# Reading the interface between a nanobody and a UPF0346 protein

Target sequence: MRKSFYHYMLRYRNEKGKDDLSKFANNLYLDHGFPKNIYDYHEISTYLEFNGHYLDTMTIFDHAWELYQNDQE

Starting nanobody sequence: EVQLQASGGGLVQPGGSLRLSCAASGITVSSYVMSWYRQAPGKQREVVATIIPSGKTMYQDSVEGRFTISRDMAKNTVYLQMNSLKPEDTAVYFCNARKYPLLSHRYWGQGTQVTVSS

Folding the sequences together gives this model.
Amino acid sequence: MRKSFYHYMLRYRNEKGKDDLSKFANNLYLDHGFPKNIYDYHEISTYLEFNGHYLDTMTIFDHAWELYQNDQE
Amino acid sequence: EVQLQASGGGLVQPGGSLRLSCAASGITVSSYVMSWYRQAPGKQREVVATIIPSGKTMYQDSVEGRFTISRDMAKNTVYLQMNSLKPEDTAVYFCNARKYPLLSHRYWGQGTQVTVSS
């Protein structure tokens, strides 16, 4: 069973981190509305377009998604 | 070349209805995340409604229940049906298409003006 994007991103949590991935992971963890068990890129990206005010640019999400896709077990 | 041609805007009284159309060429609307955005004077552009390839939709809270996004695959066109229009819906409306990766797969149409005024 593969991890969801949400659960994958927990590995990048670093409260002291100032890089884009750490900041995204930290805010994602605090986002109670995030669809934690959704696997579809289009659904997740759409959620972030409506609700992801903490994300400076969607390019950050695409980078995280690339890591997730390439690192799936 | 990708083109998104938005039309259907106009002047309408509060409570009225309009239907916006976004005719696409150079892409297939069923393969892209298709959205309507709007921008009021002095404000930032905001997402209003989105339909993803699976057909699932999402709406901004302020328009949910009043606006409906849909697709006509045969015409390669996306629609925004806007009912129960309010003065705060006044804006230029833009059609958007995107897919992964966004850096090279995000396209904007020209805007169409919607004005809701008594």
């Amino acid at each position: 069973m593969r991890k969801s994007f949400y659960h994958y991103m927990l590995r990048y949590r670093n409260e002291k981190g100032k890089d884009d991935l750490s900041k995204f992971a930290n805010n994602l963890y605090l986002d109670h509305g995030f669809p934690k068990n959704i696997y579809d890129y289009h659904e997740i990206s759409t959620y972030l377009e409506f609700n992801g005010h903490y994300l400076d640019t969607m390019t950050i999400f695409d980078h995280a998604w690339e890591l997730y896709q390439n690192d799936q077990e | 070349e990708v083109q998104l041609q938005a039309s259907g805007g106009g002047l309408v009284q509060p409570g009225g209805s309009l239907r916006l159309s976004c005719a696409a060429s150079g892409i297939t609307v069923s393969s892209y995340v298709m959205s309507w955005y709007r921008q009021a004077p002095g404000k930032q552009r905001e997402v209003v409604a989105t339909i993803i390839p699976s057909g699932k939709t999402m709406y901004q809270d302020s328009v949910e229940g009043r606006f409906t996004i849909s697709r006509d695959m045969a015409k390669n066109t996306v629609y925004l049906q806007m009912n129960s229009l309010k003065p705060e819906d006044t804006a230029v409306y833009f059609c958007n298409a995107r897919k992964y990766p966004l850096l090279s797969h995000r396209y904007w149409g020209q805007g169409t003006q919607v004005t809701v005024s008594s």

The target is UPF0346 protein SAMN05216565_103465 from Bacilli, or possibly one domain of it. The site is almost entirely helical. One stretch, from Y41 to F50, includes the acids E43 and E49, and a second, from M58 to E66, includes D62 and W65. The binder meets the first with CDR1, CDR2 and part of its framework, while CDR3 reaches both. Residues are numbered sequentially along each chain, not by an antibody scheme.

Every structure here is modelled, and every verdict on binding is a prediction from the modelled interface, not a measurement. Each design makes one substitution in the parent sequence, meaning the best design up to that point, and is compared with it.

## The contacts with target E49 and H42

Binder R106, in CDR3, forms a salt bridge with target E49. Would R106→H tighten or loosen the grip on the target?

Prediction: Loosen it. Histidine makes no lasting contact, and binder R98 also loses its hydrogen bond to target T46. Shorter than arginine and mostly uncharged, histidine is probably a poor partner for the glutamate. The parent sequence keeps R106.

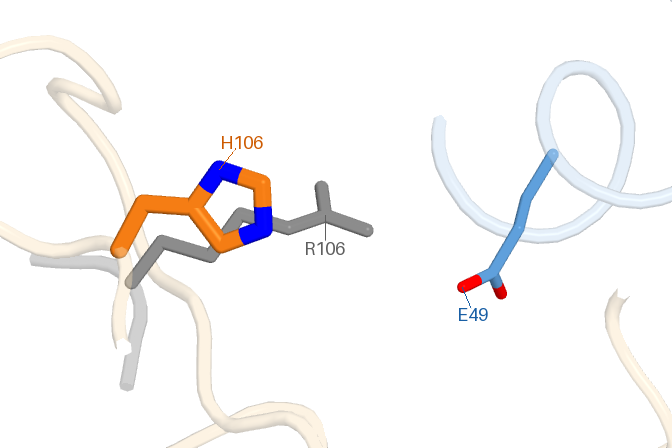
R106→H beside target E49, with the old side chain in gray, the new one in orange and target residues in blue. Only one of the repeated predictions is pictured each time, with dashes for its possible hydrogen bonds; the description keeps to bonds found in a majority of the models.

Binder P53, in CDR2, rests against target H42. Is P53→S a favourable change for binding?

Prediction: No, unfavourable. Serine only grazes H42. The proline ring likely offers the histidine a firm, nonpolar surface that a small polar side chain cannot supply, so P53 stays.

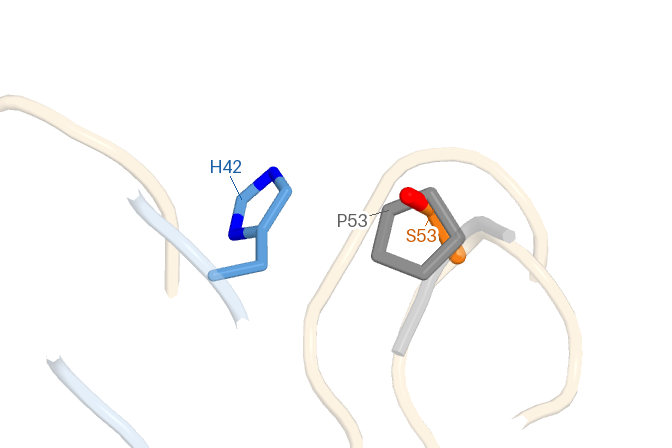
P53→S beside target H42.

## The CDR3 loop and its two target helices

Binder P101 makes only glancing contact with target D62. Does P101→G weaken or strengthen the binder's grip?

Prediction: It weakens it greatly. Glycine brushes target Y41 and D62, but its neighbours suffer: binder Y100 stops packing against D62, and binder L102 stops packing against target M58 and D62. This suggests that proline shapes the loop, a job for which flexible glycine is ill suited.

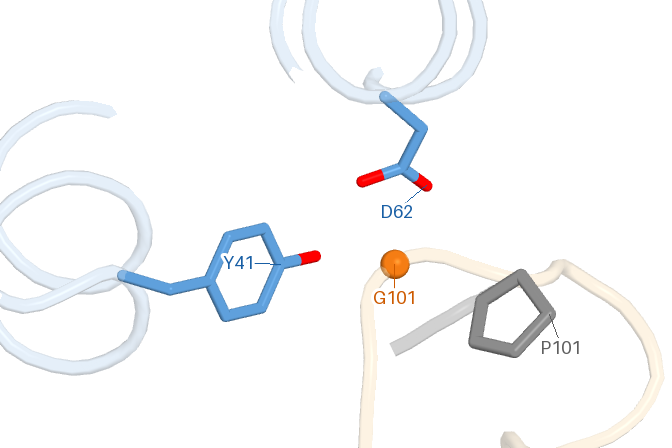
P101→G with target Y41 and D62.

Binder Y100 lies against target Y41, D62 and W65. Does Y100→I leave affinity intact?

Prediction: No, affinity drops sharply. Isoleucine contacts target Y41 and H42 but misses D62 and W65. Binder R98 loses its salt bridge to target E49, and binder L102 loses both its packing on target M58 and its backbone hydrogen bond to D62. A short, branched side chain apparently cannot span the surface that the flat ring covers.

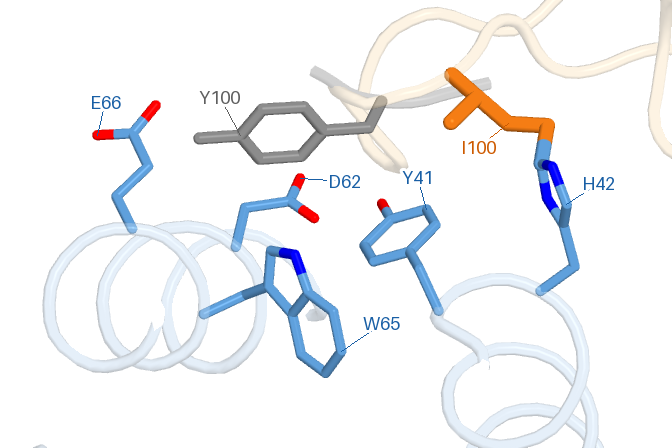
Y100→I with target Y41, H42, D62, W65 and E66.

Binder L103 has no persistent contact with the target. Does L103→M weaken binding?

Prediction: No, binding looks unaffected. Methionine finds no lasting partner either, so exchanging these similar nonpolar side chains seems to matter little. The parent sequence retains L103.

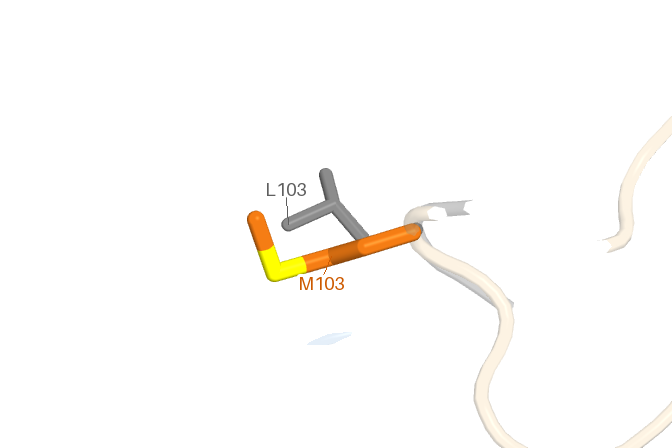
L103→M, with no target residue near enough to be drawn.

Binder P101 sits just within reach of target D62. Would P101→R tighten or loosen the grip?

Prediction: Loosen it considerably. Arginine only skims target D62 and E66, forming a salt bridge with neither. Binder Y100 comes away from D62 and W65, and the bridge from binder R98 to target E49 disappears. A positive charge near acids evidently does not make up for the likely loss of loop shape.

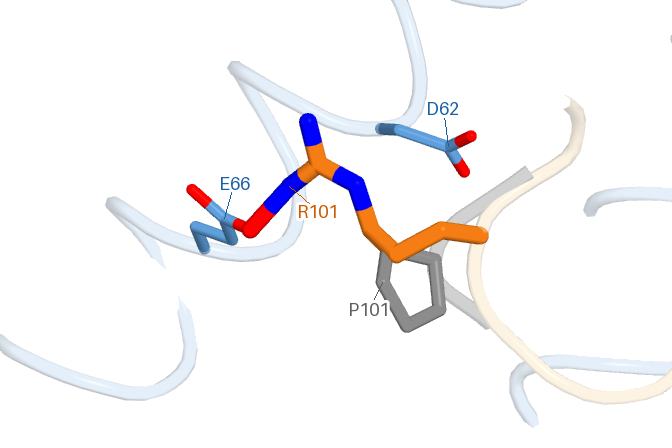
P101→R with target D62 and E66.

Is P101→H, which puts an aromatic ring where the binder's proline grazes target D62, a favourable change?

Prediction: No, unfavourable, though less so than glycine or arginine. Histidine lightly touches target Y41 and D62. Binder Y100 loses its packing against D62 and W65, and binder R98 its hydrogen bond to target T46. All three replacements disturb Y100, which supports a structural role for the proline. P101 stays.

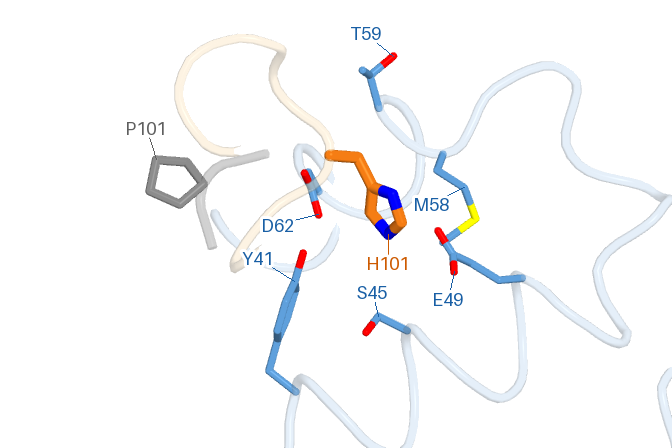
P101→H, with the old binder laid onto the new pose, among target Y41, S45, E49, M58, T59 and D62.

## The surface around target S45 and E49

Binder R98, in CDR3, hydrogen bonds to target S45 and T46, packs against S45 and E49, and forms a salt bridge with E49. Does R98→E weaken or strengthen the grip?

Prediction: It weakens it severely. All of those contacts vanish, and the new glutamate sits close to target E49. Repulsion between the two negative charges probably adds to the cost.

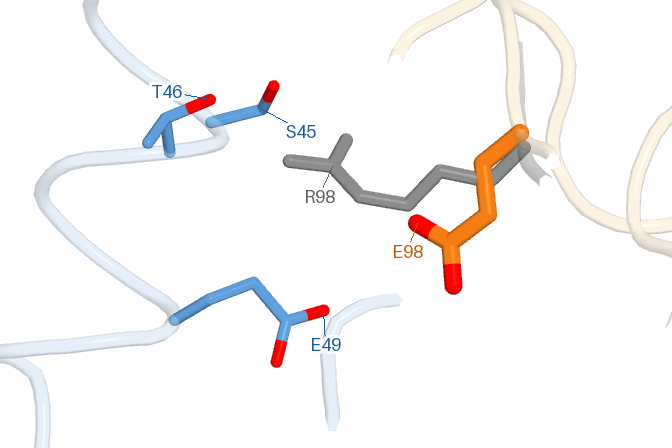
R98→E with target S45, T46 and E49.

Does R98→Y, replacing the binder arginine that engages target S45, T46 and E49, leave affinity intact?

Prediction: Affinity actually increases. Tyrosine keeps the hydrogen bond and packing with S45 but gives up the contacts with T46 and E49, so the contacts alone do not explain the gain. A rigid ring with a polar tip may fit this helix better than a flexible arginine, particularly with binder R106 available to pair with E49. Y98 enters the parent sequence.

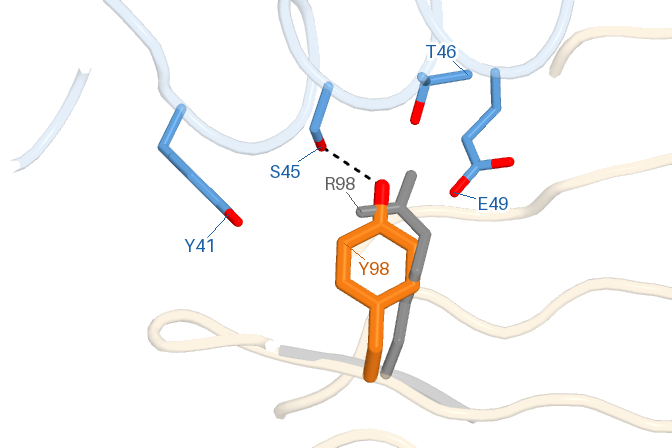
R98→Y with target Y41, S45, T46 and E49.

Binder Y98 now leans on target S45 and hydrogen bonds to it. Does Y98→L weaken binding?

Prediction: Yes, heavily. The complex has no reliable modelled pose, so no new contacts can be described. Leucine lacks both tyrosine's reach and its hydroxyl, which suggests that nonpolar bulk alone is not enough here.

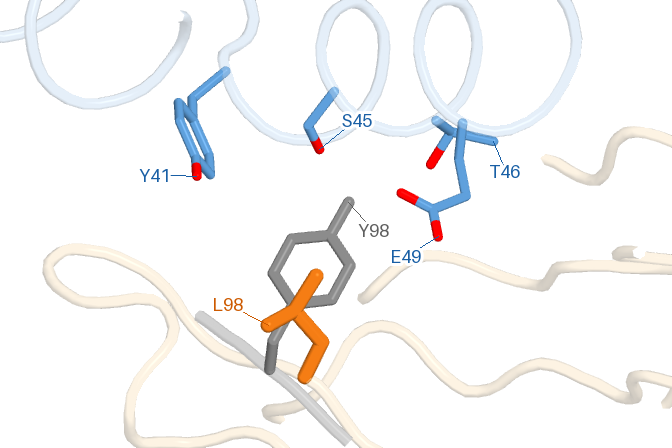
Y98→L with target Y41, S45, T46 and E49.

With tyrosine at 98, binder R106 supplies the only salt bridge to target E49. Would R106→S tighten or loosen the grip?

Prediction: Loosen it. Serine makes no stable contact with the target. Binder Y98 picks up a hydrogen bond and packing with E49, but these neutral contacts apparently do not replace the charge pair. R106 is kept.

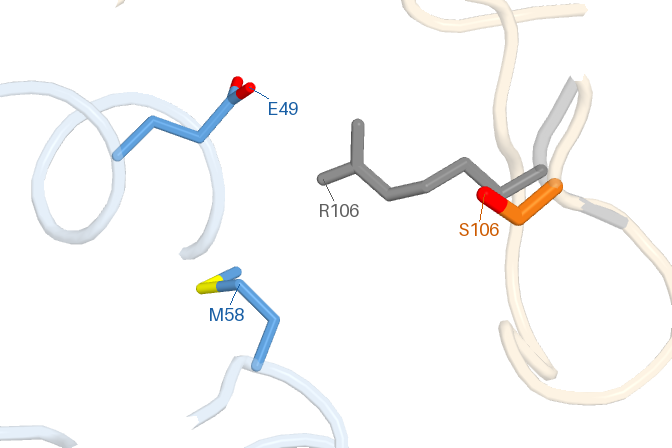
R106→S with target E49 and M58.

## CDR3 between target E49 and W65

In this parent sequence, binder Y100 packs against target Y41, D62 and W65 and hydrogen bonds to target Q69. Is Y100→F a favourable change?

Prediction: Neutral, neither favourable nor harmful. Phenylalanine keeps the three packing partners and adds target E66, while the bond to Q69 goes. The ring seems to do most of the work, leaving the hydroxyl dispensable. The parent sequence keeps Y100.

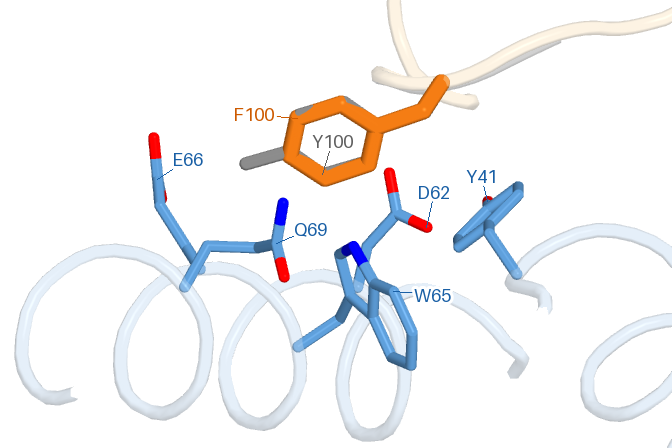
Y100→F with target Y41, D62, W65, E66 and Q69.

Binder L102 packs against target M58 and D62, and its backbone hydrogen bonds to D62. Does L102→R weaken or strengthen the grip?

Prediction: It strengthens it. Arginine preserves those contacts and adds hydrogen bonds to target Y41 and S45 and salt bridges to target E49 and D62. Elsewhere, the binder's own M58 gains packing against target Y47. The arginine's long stem probably stands in for leucine while its charged tip links acids on both helices. R102 joins Y98 in the parent sequence.

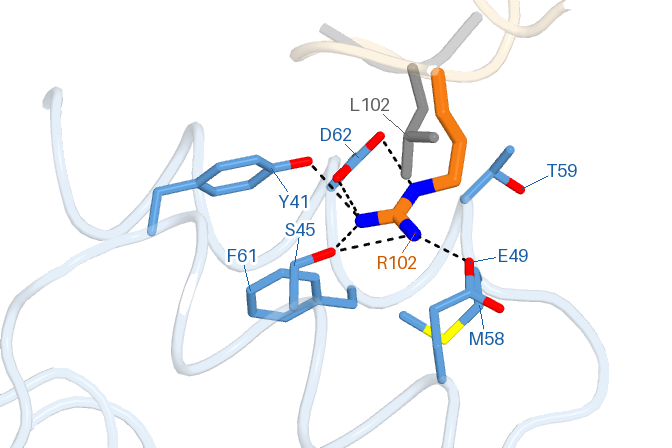
L102→R among target Y41, S45, E49, M58, T59, F61 and D62.

Binder R106 now shares target E49 with binder R102, each forming a salt bridge. Does R106→P leave affinity intact?

Prediction: No, affinity drops. Proline has no steady partner on the target, and binder Y100 loses its packing against target D62. Proline may distort the loop, but histidine and serine also fall short here, so the missing salt bridge is the likeliest common cause.

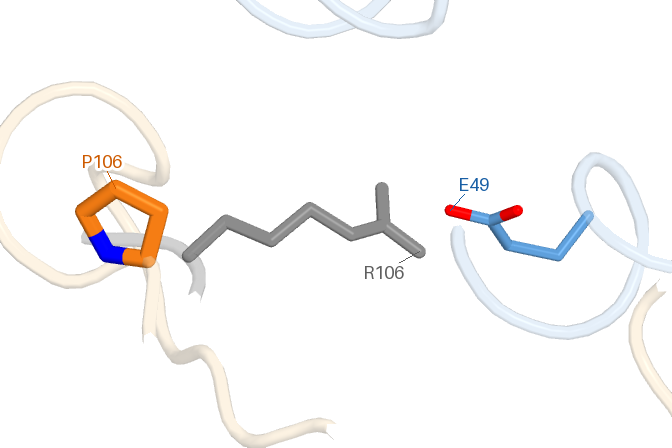
R106→P beside target E49.

Binder R102 bridges target E49 and D62, hydrogen bonds to target Y41 and S45, and packs against target M58 and D62. Does R102→W weaken binding?

Prediction: Yes, by a wide margin. Tryptophan retains only the packing against M58 and the backbone bond to D62, and binder R106 loses its own bridge to E49. This polar, acidic spot appears to reward a slender, positively charged side chain more than a bulky ring. R102 stays.

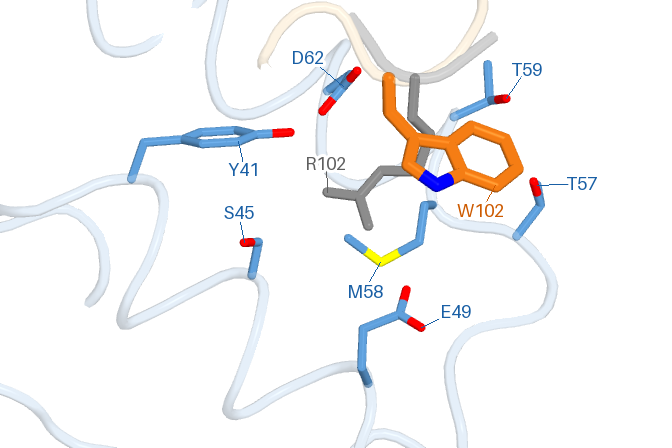
R102→W among target Y41, S45, E49, M58 and D62.

Binder Y100 still covers target Y41, D62 and W65. Would Y100→A tighten or loosen the grip?

Prediction: Loosen it greatly. Alanine reaches only Y41. As with isoleucine, removing the ring forfeits D62 and W65, pointing to a need for a broad aromatic surface.

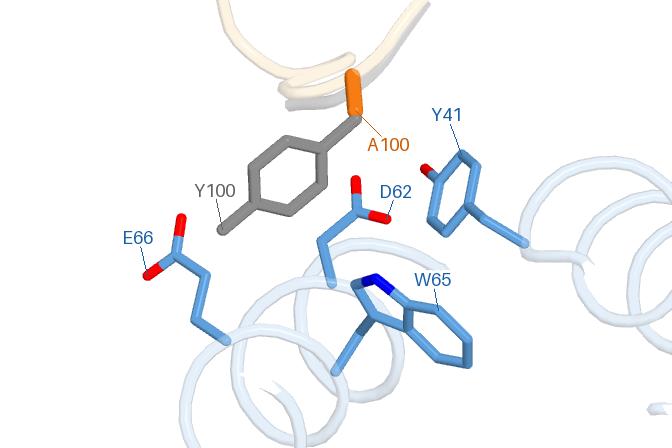
Y100→A with target Y41, D62, W65 and E66.

Now that the binder carries R102, is Y100→F a favourable change to the ring lying on target Y41, D62 and W65?

Prediction: Neutral, with essentially no difference. Phenylalanine again holds all three contacts and adds target E66. The two rings appear interchangeable with either leucine or arginine at 102, and Y100 remains.

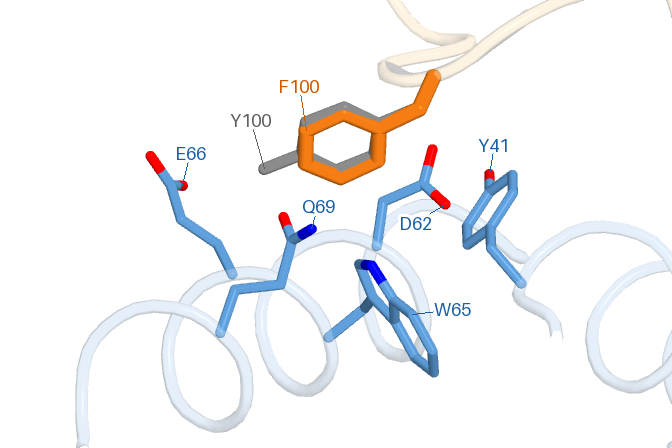
Y100→F in the R102 binder, with target Y41, D62, W65, E66 and Q69.

## The target helix from H42 to E49

Binder I52, in CDR2, nestles against target H42 and E43. Does I52→L weaken or strengthen the grip?

Prediction: It weakens it. Leucine keeps both contacts and adds target T46, but binder K56 stops packing against E43 and binder M58 comes away from target Y47. Moving the branch point of the side chain probably nudges these neighbours out of place. I52 is retained.

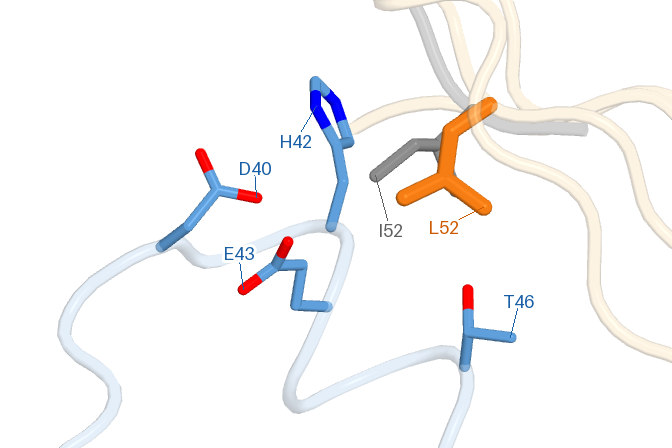
I52→L with target D40, H42, E43 and T46.

Binder Y98 packs against and hydrogen bonds to target S45, which binder R102 now contacts too. In this setting, does Y98→L leave affinity intact?

Prediction: No, affinity falls steeply. Leucine only skims target S45 and E49, and new packing between binder R102 and target T59 does not compensate. Even with R102 present, position 98 seems to need a side chain that can reach S45 and bond to it. Y98 stays.

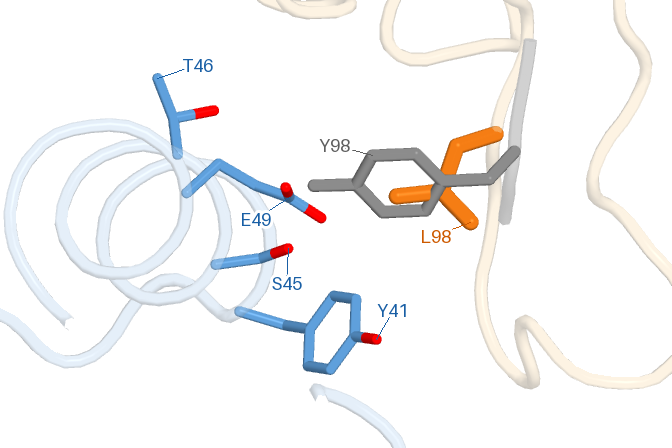
Y98→L in the R102 binder, with target Y41, S45, T46 and E49.

## The whole interface

The best design carries R98→Y and L102→R. It is predicted to bind better than the starting nanobody, and its interface is modelled with confidence.

Final sequence: EVQLQASGGGLVQPGGSLRLSCAASGITVSSYVMSWYRQAPGKQREVVATIIPSGKTMYQDSVEGRFTISRDMAKNTVYLQMNSLKPEDTAVYFCNAYKYPRLSHRYWGQGTQVTVSS

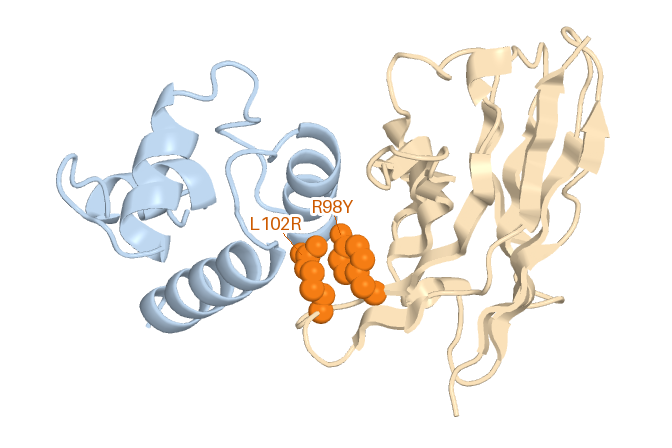
The final complex, with the target in pale blue, the binder in pale orange and the side chains that differ from the start as orange spheres.

What does this target want from a binder?

The predictions favor a CDR3 that combines aromatic packing with well-placed positive charge. Binder position 98 does best with tyrosine, bonded to target S45. Position 100 needs an aromatic ring, tyrosine or phenylalanine, across target Y41, D62 and W65, with proline at 101 apparently holding it in place. Arginine is favored at 102, where it links target E49 and D62, and at 106, where it also pairs with E49. Position 103, which rests on target T59 in the final model, accepts methionine as readily as leucine in the starting binder.

In CDR2, the predictions favor keeping I52 and P53 against target H42. The model also has binder K56 paired with target E43, Y37 bonded to target E49, V33 against target H42, and V47, T50 and M58 against target F50, although none of these binder positions is varied here.

The predictions disfavor an acid or leucine at 98, isoleucine or alanine at 100, tryptophan at 102, and every tested replacement of I52, P53, P101 or R106. They also caution against adding positive charge merely because the site is acidic: arginine is predicted to help at 102, to hurt at 101, and to do less well than tyrosine at 98.